Researcher: The target is a CbiX/SirB N-terminal domain-containing protein from Alloalcanivorax: MRKALLIMAHGSRAEAANEEFKALVDAVAETTREDYAAVLPCFLELARPSLQEALQQLEHQPVDTVYVYPLFFNNGKHVATDIPAQVEEARERHPHLTIELLEYFGTAPGLASLVREHIAGQ

The starting antibody Fv, numbered sequentially along each chain, is: VH: QVQLVQSGAEVKKPGSSVKVSCKASGGTFGDSNIHWVRQAPGQGLEWMGIIYVGNGNTYYNQRFKGRVTITADESTSTAYMELSSLRSEDTAVYYCARSTYDEEIGRVITVWGQGTLVTVSS VL: DIVMTQTPLSLSVTPGQPASISCRSSQSLLSSDGKSYLHWYLQKPGQSPQLLIYEASNRDSGVPDRFSGSGSGTDFTLKISRVEAEDVGVYYCMQDYKYPLTFGQGTKLEIK

Here is the predicted structure of the unmutated complex.
């Protein structure tokens, strides 16, 4: 049994924004292939798949551990409350999985440097 | 269409074990989740556990305290339920039942076997 | 464990008349995906259970439209608009929100 990574965004009514996020998740999947049996996008609301739907997709994969990574910039209500609540529901509904919530993207130690470098390259 | 055909009725002594089989046809067995549910004479339905055939994961109702074991054999499209340390109150009809992921219906149980009567008496 | 409570436990109905069965859960069955994980089954005499309604209100394929389900969260209702002789049996609500899956006690429907 291996591990899976679910990368979560808020979701948008604008389909193009959701497709842009999915493309990023695909790019992450390409660079982490040896670490994860599956890397899937999911959305807190407004778009599919939800967290529950993404977990159902994993049902047919040889996975026993699932990491949920919020691709969120700030520790607002979604990061502090809504996502933890969804993860706790997921643990109740999928007791055969170990489901771990990772620190959100905004806490990444290299984030300021990434921003600086991206600005400089323009 | 999916069908589940169970093994025949059994008469057992207290303290022994019973193993009931459930053969699936008409679908992809590896996509199945096989549940076991029992019904004592004149009583309601009691869920015993599940196997996710695709990865072999199981989850059991704690009420049975490790007396139940659910297995599956993909080569014969057959699931099994073994109940050990039988008591007279284990006299019941034992059903296997199938769910599979469907985008519209989700994972609800849609197919049931015909049931297997297990009688536990001295 | 989620306790499922059905009322009534027995129902005797004149053919052509409506019937209504209530199911209450000890905790909400409503998921963050917006679905209520409550399902209705009928067990006809001498038969295995069969699915009628999934996710509170959706009829399974081939189920007559005289059957309808409603409710969300903790309170659910199955209605039969006009009972027919073939509707005789025991009706169960069931939740698959979380393990263990649990059933109501059953409601026996008989024809007067």
């Amino acid at each position: 049994m291996r591990k899976a990574l679910l990368i979560m965004a808020h979701g948008s009514r604008a389909e193009a924004a959701n497709e842009e996020f999915k493309a990023l998740v695909d790019a992450v999947a390409e660079t982490t292939r040896e670490d994860y049996a599956a890397v899937l996008p999911c959305f807190l609301e407004l778009a599919r798949p939800s967290l529950q739907e993404a977990l159902q997709q994993l049902e047919h994969q040889p996975v026993d551990t699932v990491y949920v990574y919020p691709l969120f910039f700030n520790n607002g209500k979604h990061v502090a409350t809504d996502i933890p609540a969804q993860v706790e529901e997921a643990r109740e509904r999928h007791p055969h999985l170990t489901i771990e919530l990772l620190e959100y993207f905004g806490t990444a130690p290299g984030l300021a440097s990434l921003v600086r470098e991206h600005i400089a390259g323009q | 269409q999916v069908q589940l055909v169970q093994s025949g009725a059994e008469v057992k002594k207290p303290g022994s074990s019973v193993k009931v089989s459930c053969k699936a046809s008409g679908g992809t067995f590896g996509d199945s989740n096989i549940h076991w549910v029992r019904q004592a004479p004149g009583q309601g339905l009691e869920w015993m556990g599940i196997i996710y055939v695709g990865n072999g994961n199981t989850y059991y109702n704690q009420r049975f305290k490790g007396r139940v074991t659910i297995t599956a054999d993909e080569s014969t499209s057959t699931a099994y339920m073994e109940l050990s340390s039988l008591r007279s109150e284990d006299t019941a009809v034992y059903y296997c039942a199938r769910s599979t992921y469907d985008e519209e219906i989700g994972r609800v149980i849609t197919v049931w076997g015909q049931g297997t009567l297990v009688t536990v008496s001295s | 464990d989620i306790v499922m409570t059905q009322t009534p436990l027995s129902l005797s109905v004149t053919p052509g008349q409506p019937a209504s069965i209530s199911c209450r859960s000890s905790q909400s069955l409503l998921s963050s995906d917006g679905k209520s994980y409550l399902h209705w089954y009928l067990q006809k005499p001498g038969q295995s259970p069969q699915l009628l309604i999934y996710e509170a209100s959706n009829r399974d394929s081939g189920v007559p439209d005289r059957f309808s389900g409603s409710g969300s969260g903790t309170d659910f209702t199955l209605k039969i608009s006009r009972v027919e002789a073939e509707d005789v049996g025991v009706y169960y609500c069931m939740q698959d929100y979380k393990y263990p899956l649990t059933f109501g006690q059953g409601t026996k429907l008989e024809i007067k």

Modeller: All structures and binding effects here are computed predictions, not measurements.

Researcher: VL Ser31 and Tyr97 both hydrogen-bond to target Glu89 and Arg93, and the tyrosine also rests against them. Do VL p.Ser31Lys and p.Tyr97Arg leave affinity intact?

Modeller: No, predicted affinity drops sharply. The mutant has no reliable placement on the target, but two positive charges near target Arg93 may be unwelcome.

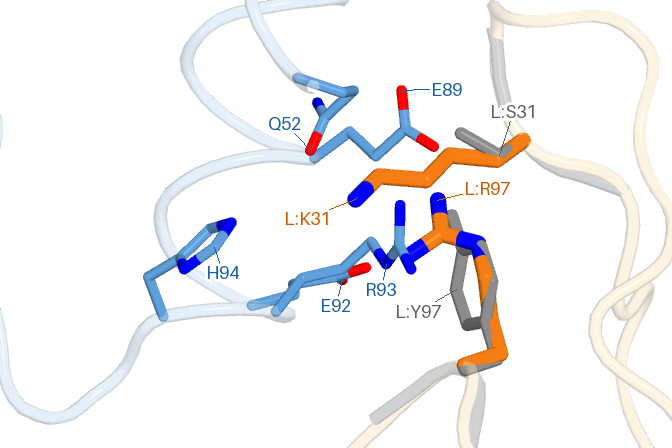
VL p.Ser31Lys and p.Tyr97Arg overlaid on the starting pose, with old side chains gray, new ones orange, and target Gln52, Glu89, Glu92, Arg93 and His94 blue. The close-ups each come from a single predicted structure, whose polar contacts are dashed; only those that persist from model to model count as bonds in the text.

Researcher: VH Asp31 grazes target His60, and VH Asn57 grazes target Val63 and His96. Is my colleague right that VH p.Asp31Lys with p.Asn57Lys binds more poorly?

Modeller: No, it is predicted to bind more strongly and becomes the incumbent. Lys31 meets target His60 with packing and a backbone hydrogen bond, while Lys57 brushes target Asp64 and His96. VH Glu103 gains a backbone bond to target Arg48, and VL Lys98 a salt bridge to target Glu92. Either change could be responsible.

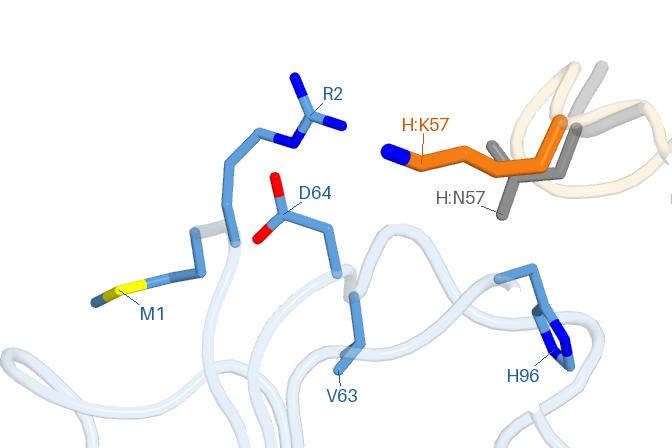
VH p.Asn57Lys beside target Val63, Asp64 and His96.

Researcher: VH Ser99 has no stable contact, VH Tyr101 lies against target Gln56, Gln57 and His60, and VL Tyr99 against target Pro95. In what direction, if any, would VH p.Ser99Leu and p.Tyr101Trp with VL p.Tyr99Trp move binding?

Modeller: Steeply downward, in the prediction. Both tryptophans make hydrogen bonds involving backbone, but VH Arg107 loses its salt bridge to target Glu59. The added bulk may shift the interface.

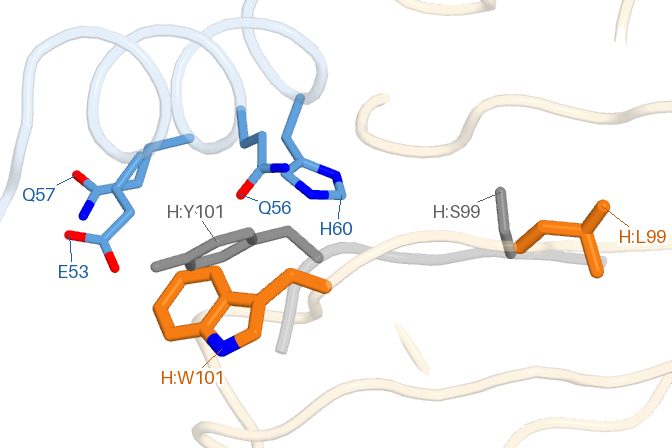
VH p.Ser99Leu and p.Tyr101Trp with target Glu53, Gln56, Gln57 and His60.

Researcher: Do VH p.Ser99Leu and p.Tyr101Trp alone leave the incumbent's affinity intact?

Modeller: Yes, predicted affinity is about the same, and the incumbent stays. Trp101 leans on target His60, and the salt bridge survives. That implicates VL Trp99 in the previous drop.

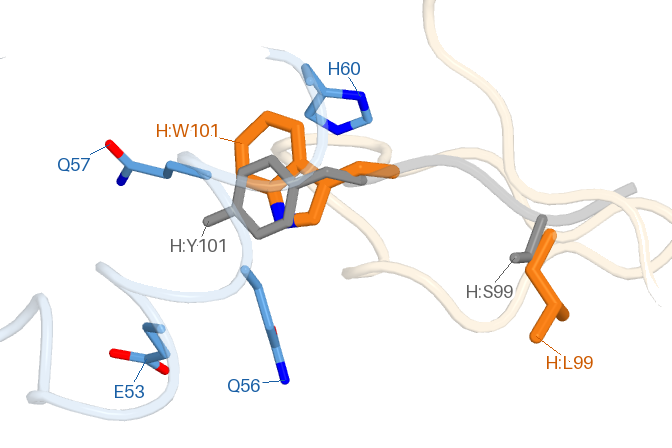
VH p.Ser99Leu and p.Tyr101Trp with target Glu53, Gln56, Gln57 and His60.

Researcher: VH Gly30 skims target His60, VH Lys31 bonds to it, and VL Tyr97 holds target Glu89 and Arg93. My colleague expects weaker binding from VH p.Gly30Leu and p.Lys31Tyr with VL p.Tyr97Glu. Do you?

Modeller: Yes, modelled binding is far weaker. VH Tyr31 keeps only the packing. VL Glu97 pairs with target Arg93 but sits near target Glu89, so repulsion and the missing ring may contribute.

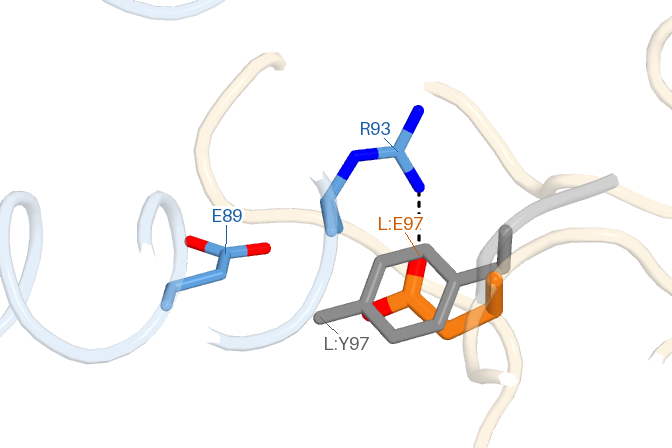
VL p.Tyr97Glu with target Glu89 and Arg93.

Researcher: VH Tyr101 touches target Gln56, Gln57 and His60, while VH Val108 has no lasting contact. Which way would VH p.Tyr101Trp with p.Val108Thr move binding?

Modeller: Predicted binding stays roughly put, so neither is kept. Trp101 covers target Gln56 and Gln57, and Thr108 finds no partner. Either aromatic ring seems acceptable here.

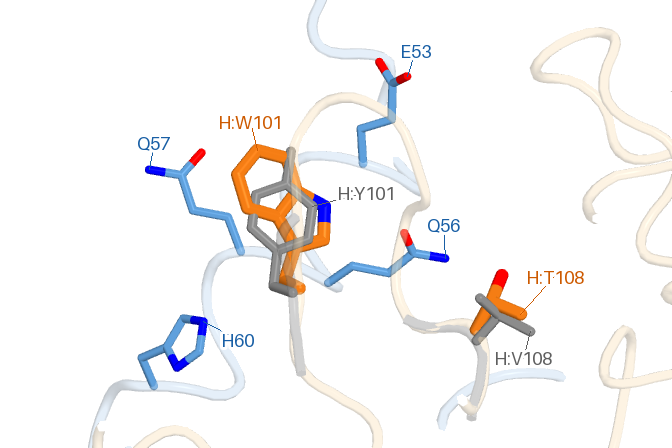
VH p.Tyr101Trp and p.Val108Thr with target Glu53, Gln56, Gln57 and His60.

Researcher: VH Tyr52 rests on target Glu59 and His96, VL Ser31 bonds to target Glu89, and VL Asp33 touches target Gln52. Does affinity survive VH p.Tyr52Arg with VL p.Ser31Gly and p.Asp33Glu?

Modeller: No, computed affinity drops, although Arg52 and Glu33 form salt bridges with target Glu59 and Arg93, respectively. These may not repay losing the ring and the serine's bond, especially with Glu33 near negatively charged target Glu89.

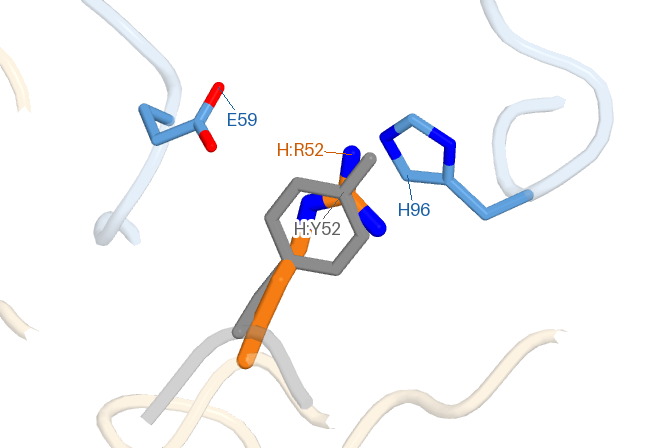
VH p.Tyr52Arg with target Glu59 and His96.

Researcher: VH Lys31 and Tyr101 both contact target His60, and VH Gly106 just reaches target Gln56. Is it true, as my colleague thinks, that VH p.Lys31Ser, p.Tyr101Trp and p.Gly106Gln weaken binding?

Modeller: No, predicted binding strengthens, making this mutant the incumbent. Gln106 lies against target Glu53 and hydrogen-bonds to target Gln56, Trp101 covers target Gln57 and His60, and Ser31 makes only faint contact. Glutamine plausibly fills space that glycine leaves empty, though its effect is not isolated.

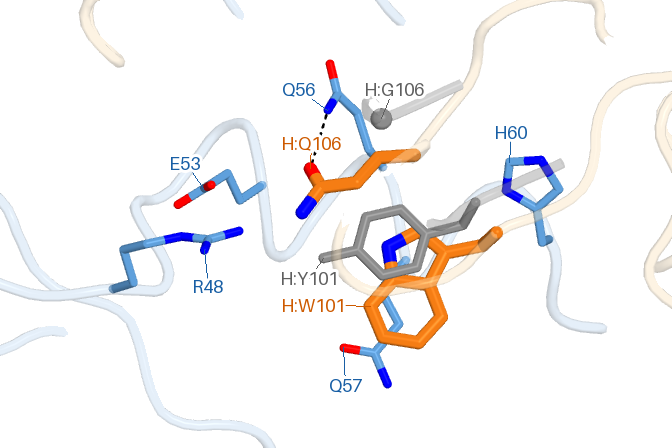
VH p.Tyr101Trp and p.Gly106Gln with target Arg48, Glu53, Gln56, Gln57 and His60.

Researcher: VH Gly30 skims target His60, VH Glu103 has its backbone bond to target Arg48, and VL Tyr99 sits on target Pro95. Where would VH p.Gly30Lys and p.Glu103Pro with VL p.Tyr99Trp take binding?

Modeller: Downward, as modelled. Lys30 makes little contact, Pro103 keeps the bond, and Trp99 adds one to the backbone of target Arg93. The contacts do not explain the loss, though Trp99 is again suspect.

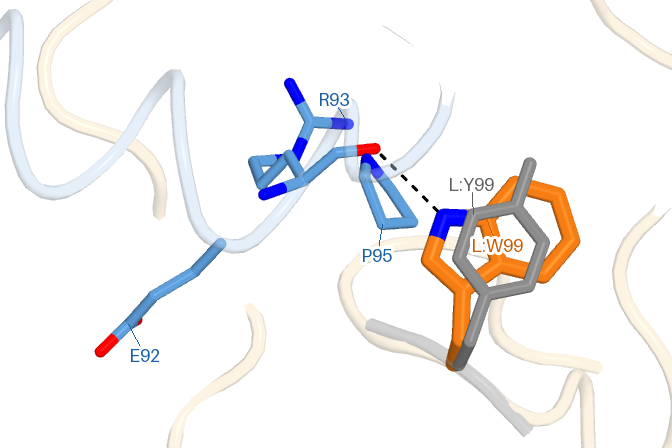
VL p.Tyr99Trp with target Glu92, Arg93 and Pro95.

Researcher: VH Ser31 grazes target His60, VH Trp101 covers target Gln57 and His60, and VH Gln106 engages target Glu53 and Gln56. Do VH p.Ser31Asn, p.Trp101Tyr and p.Gln106Gly preserve affinity?

Modeller: No, predicted affinity falls. Asn31 and Tyr101 both pack against the target, but Gly106 gives up the glutamine's packing and hydrogen bond. Since the two rings seem interchangeable, this supports a role for Gln106.

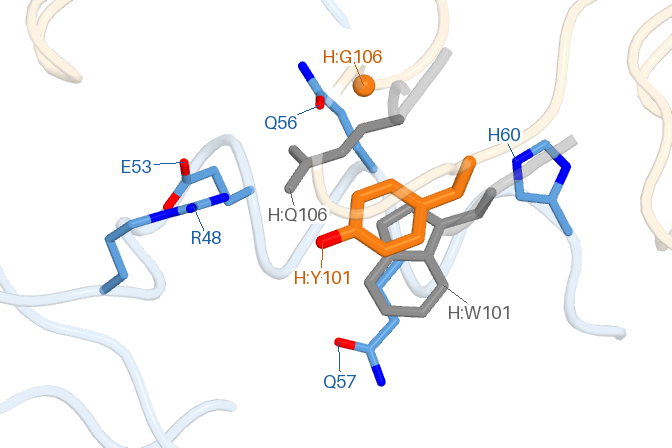
VH p.Trp101Tyr and p.Gln106Gly with target Arg48, Glu53, Gln56, Gln57 and His60.

Researcher: VH p.Ser31Lys and p.Glu103Pro replace residues that brush target His60 and bond to target Arg48, respectively. My colleague suspects poorer binding. What is your opinion?

Modeller: The prediction agrees with your colleague. Lys31 has no settled contact this time, while Pro103 retains the backbone bond. The contacts offer no clear cause.

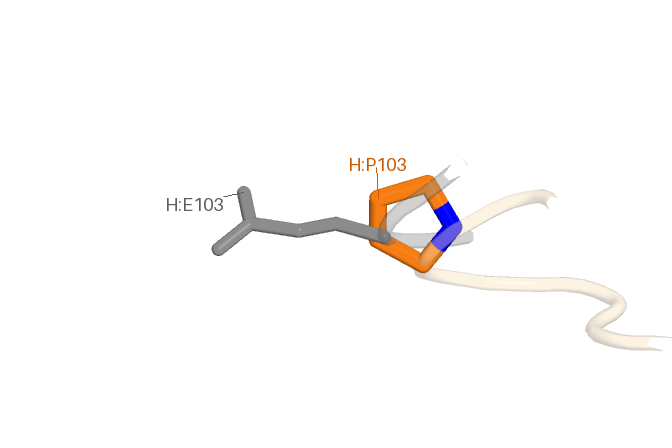
VH p.Glu103Pro, with no target residue close enough to draw.

Researcher: VH Thr28 and Val53 lack stable contacts, and VH Gly30 skims target His60. In what direction would VH p.Thr28Asn, p.Gly30Lys and p.Val53Pro move binding?

Modeller: Downward, by the computation. None gains a contact, and VH Glu103 and Gln106 lose their hydrogen bonds to the target. Removing glycine or adding proline may reshape the loops.

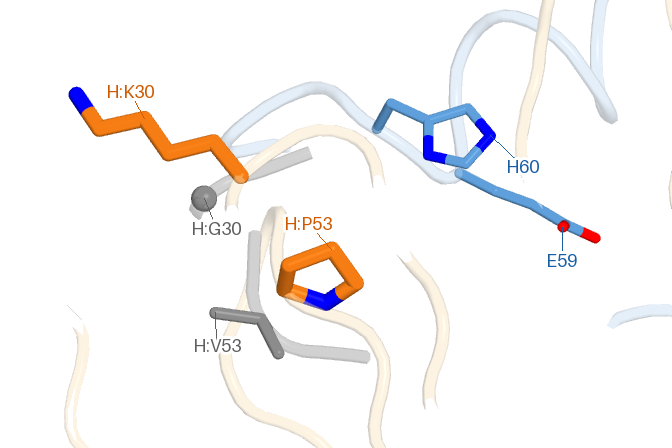
VH p.Gly30Lys and p.Val53Pro with target Glu59 and His60.

Researcher: VH Gly54 lightly touches target Gln61 and Pro62, while VL Ser32 meets target Gln86 and bonds to target Glu89. Is affinity intact after VH p.Gly54Thr and VL p.Ser32His?

Modeller: No, it is expected to drop. Yet Thr54 bonds to the backbone of target Gln61, and His32 keeps the serine's bonds while adding packing against target Ala85 and Glu89. These richer contacts leave the decline unexplained.

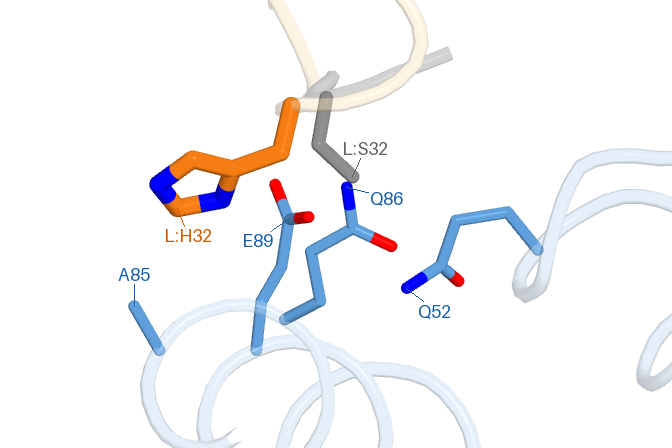
VL p.Ser32His with target Gln52, Ala85, Gln86 and Glu89.

Researcher: VH Gln106 and VL Tyr37 hydrogen-bond to target Gln56, and VL Lys98 pairs with target Glu92. Is my colleague right to expect poorer binding from VH p.Gln106Ser with VL p.Tyr37His and p.Lys98Tyr?

Modeller: Yes, predicted binding is much poorer, with no dependable bound arrangement to inspect. The shorter side chains may fail to reach target Gln56, and tyrosine cannot replace lysine's charge.

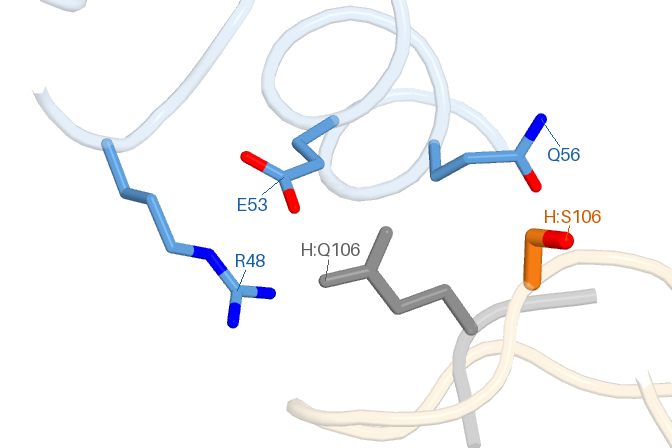
VH p.Gln106Ser with target Arg48, Glu53 and Gln56.

Researcher: VH Ser31 grazes target His60, VH Tyr52 contacts target Glu59 and His96, and VH Arg107 bridges to that glutamate and bonds to the backbone of target Arg93. Which way would VH p.Ser31Ile, p.Tyr52Asn and p.Arg107Glu move binding?

Modeller: Far downward, in the model. Ile31 and Glu107 bond to target His60, and Asn52 to the backbone of target Glu59. These probably cannot replace the salt bridge and aromatic packing.

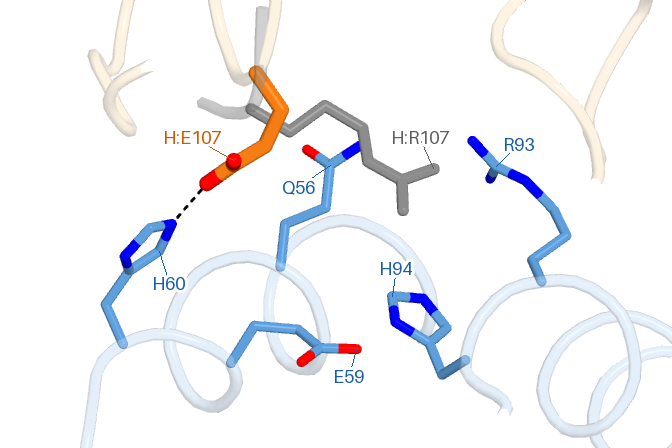
VH p.Arg107Glu with target Gln56, Glu59, His60, Arg93 and His94.

Researcher: VH Tyr52 and Arg107 share target Glu59, and VL Tyr37 spans target Gln56 and Arg93. Do VH p.Tyr52Thr and p.Arg107Lys with VL p.Tyr37Gln leave affinity intact?

Modeller: No, predicted affinity falls steeply. Thr52 touches target His60 instead, Gln37 keeps only target Arg93, and Lys107 rests on target Gln56 without the salt bridge. Positive charge alone may be insufficient, though two rings also disappear.

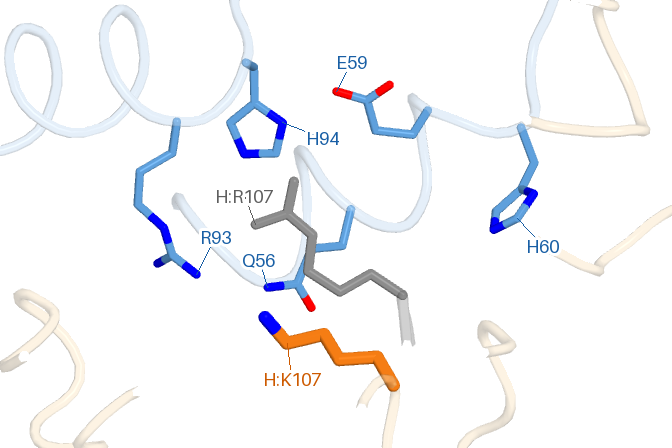
VH p.Arg107Lys with target Gln56, Glu59, His60, Arg93 and His94.

Researcher: Which design is best overall?

Modeller: The incumbent, which differs from the start by VH p.Asp31Ser, p.Asn57Lys, p.Tyr101Trp and p.Gly106Gln. It is predicted to bind far better, with a confidently modelled interface: VH: QVQLVQSGAEVKKPGSSVKVSCKASGGTFGSSNIHWVRQAPGQGLEWMGIIYVGNGKTYYNQRFKGRVTITADESTSTAYMELSSLRSEDTAVYYCARSTWDEEIQRVITVWGQGTLVTVSS VL: DIVMTQTPLSLSVTPGQPASISCRSSQSLLSSDGKSYLHWYLQKPGQSPQLLIYEASNRDSGVPDRFSGSGSGTDFTLKISRVEAEDVGVYYCMQDYKYPLTFGQGTKLEIK

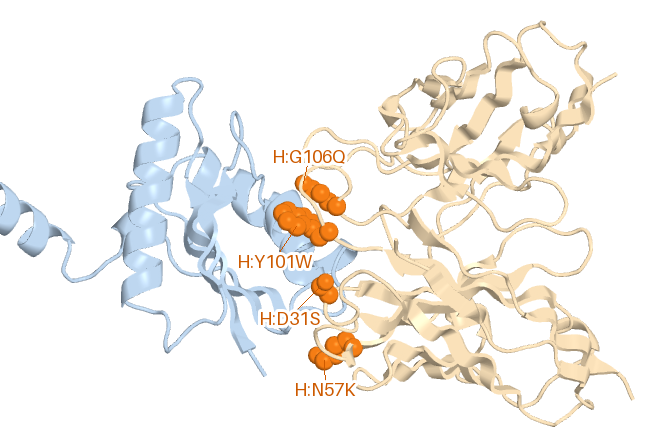
The final complex, with the target pale blue, the binder pale orange and changed side chains as orange spheres.

Researcher: What does this target want from a binder?

Modeller: The predictions favor aromatic packing together with well-placed polar side chains. In VH, that means Arg107 pairing with target Glu59, Tyr52 against target Glu59 and His96, tyrosine or tryptophan at 101 near target Gln57 and His60, and Gln106 reaching target Glu53 and Gln56. In VL, they favor Ser31, Ser32 and Tyr97 bonding to target Glu89, Tyr37 across target Gln56 and Arg93, Lys98 opposite target Glu92, and Tyr99 on target Pro95.

They disfavor tryptophan at VL 99 and, less certainly because the changes come in groups, charges at VL 97, replacements for VH Tyr52, VH Arg107 or VL Tyr37, and new prolines in the VH loops. Extra contacts alone do not ensure better predicted binding.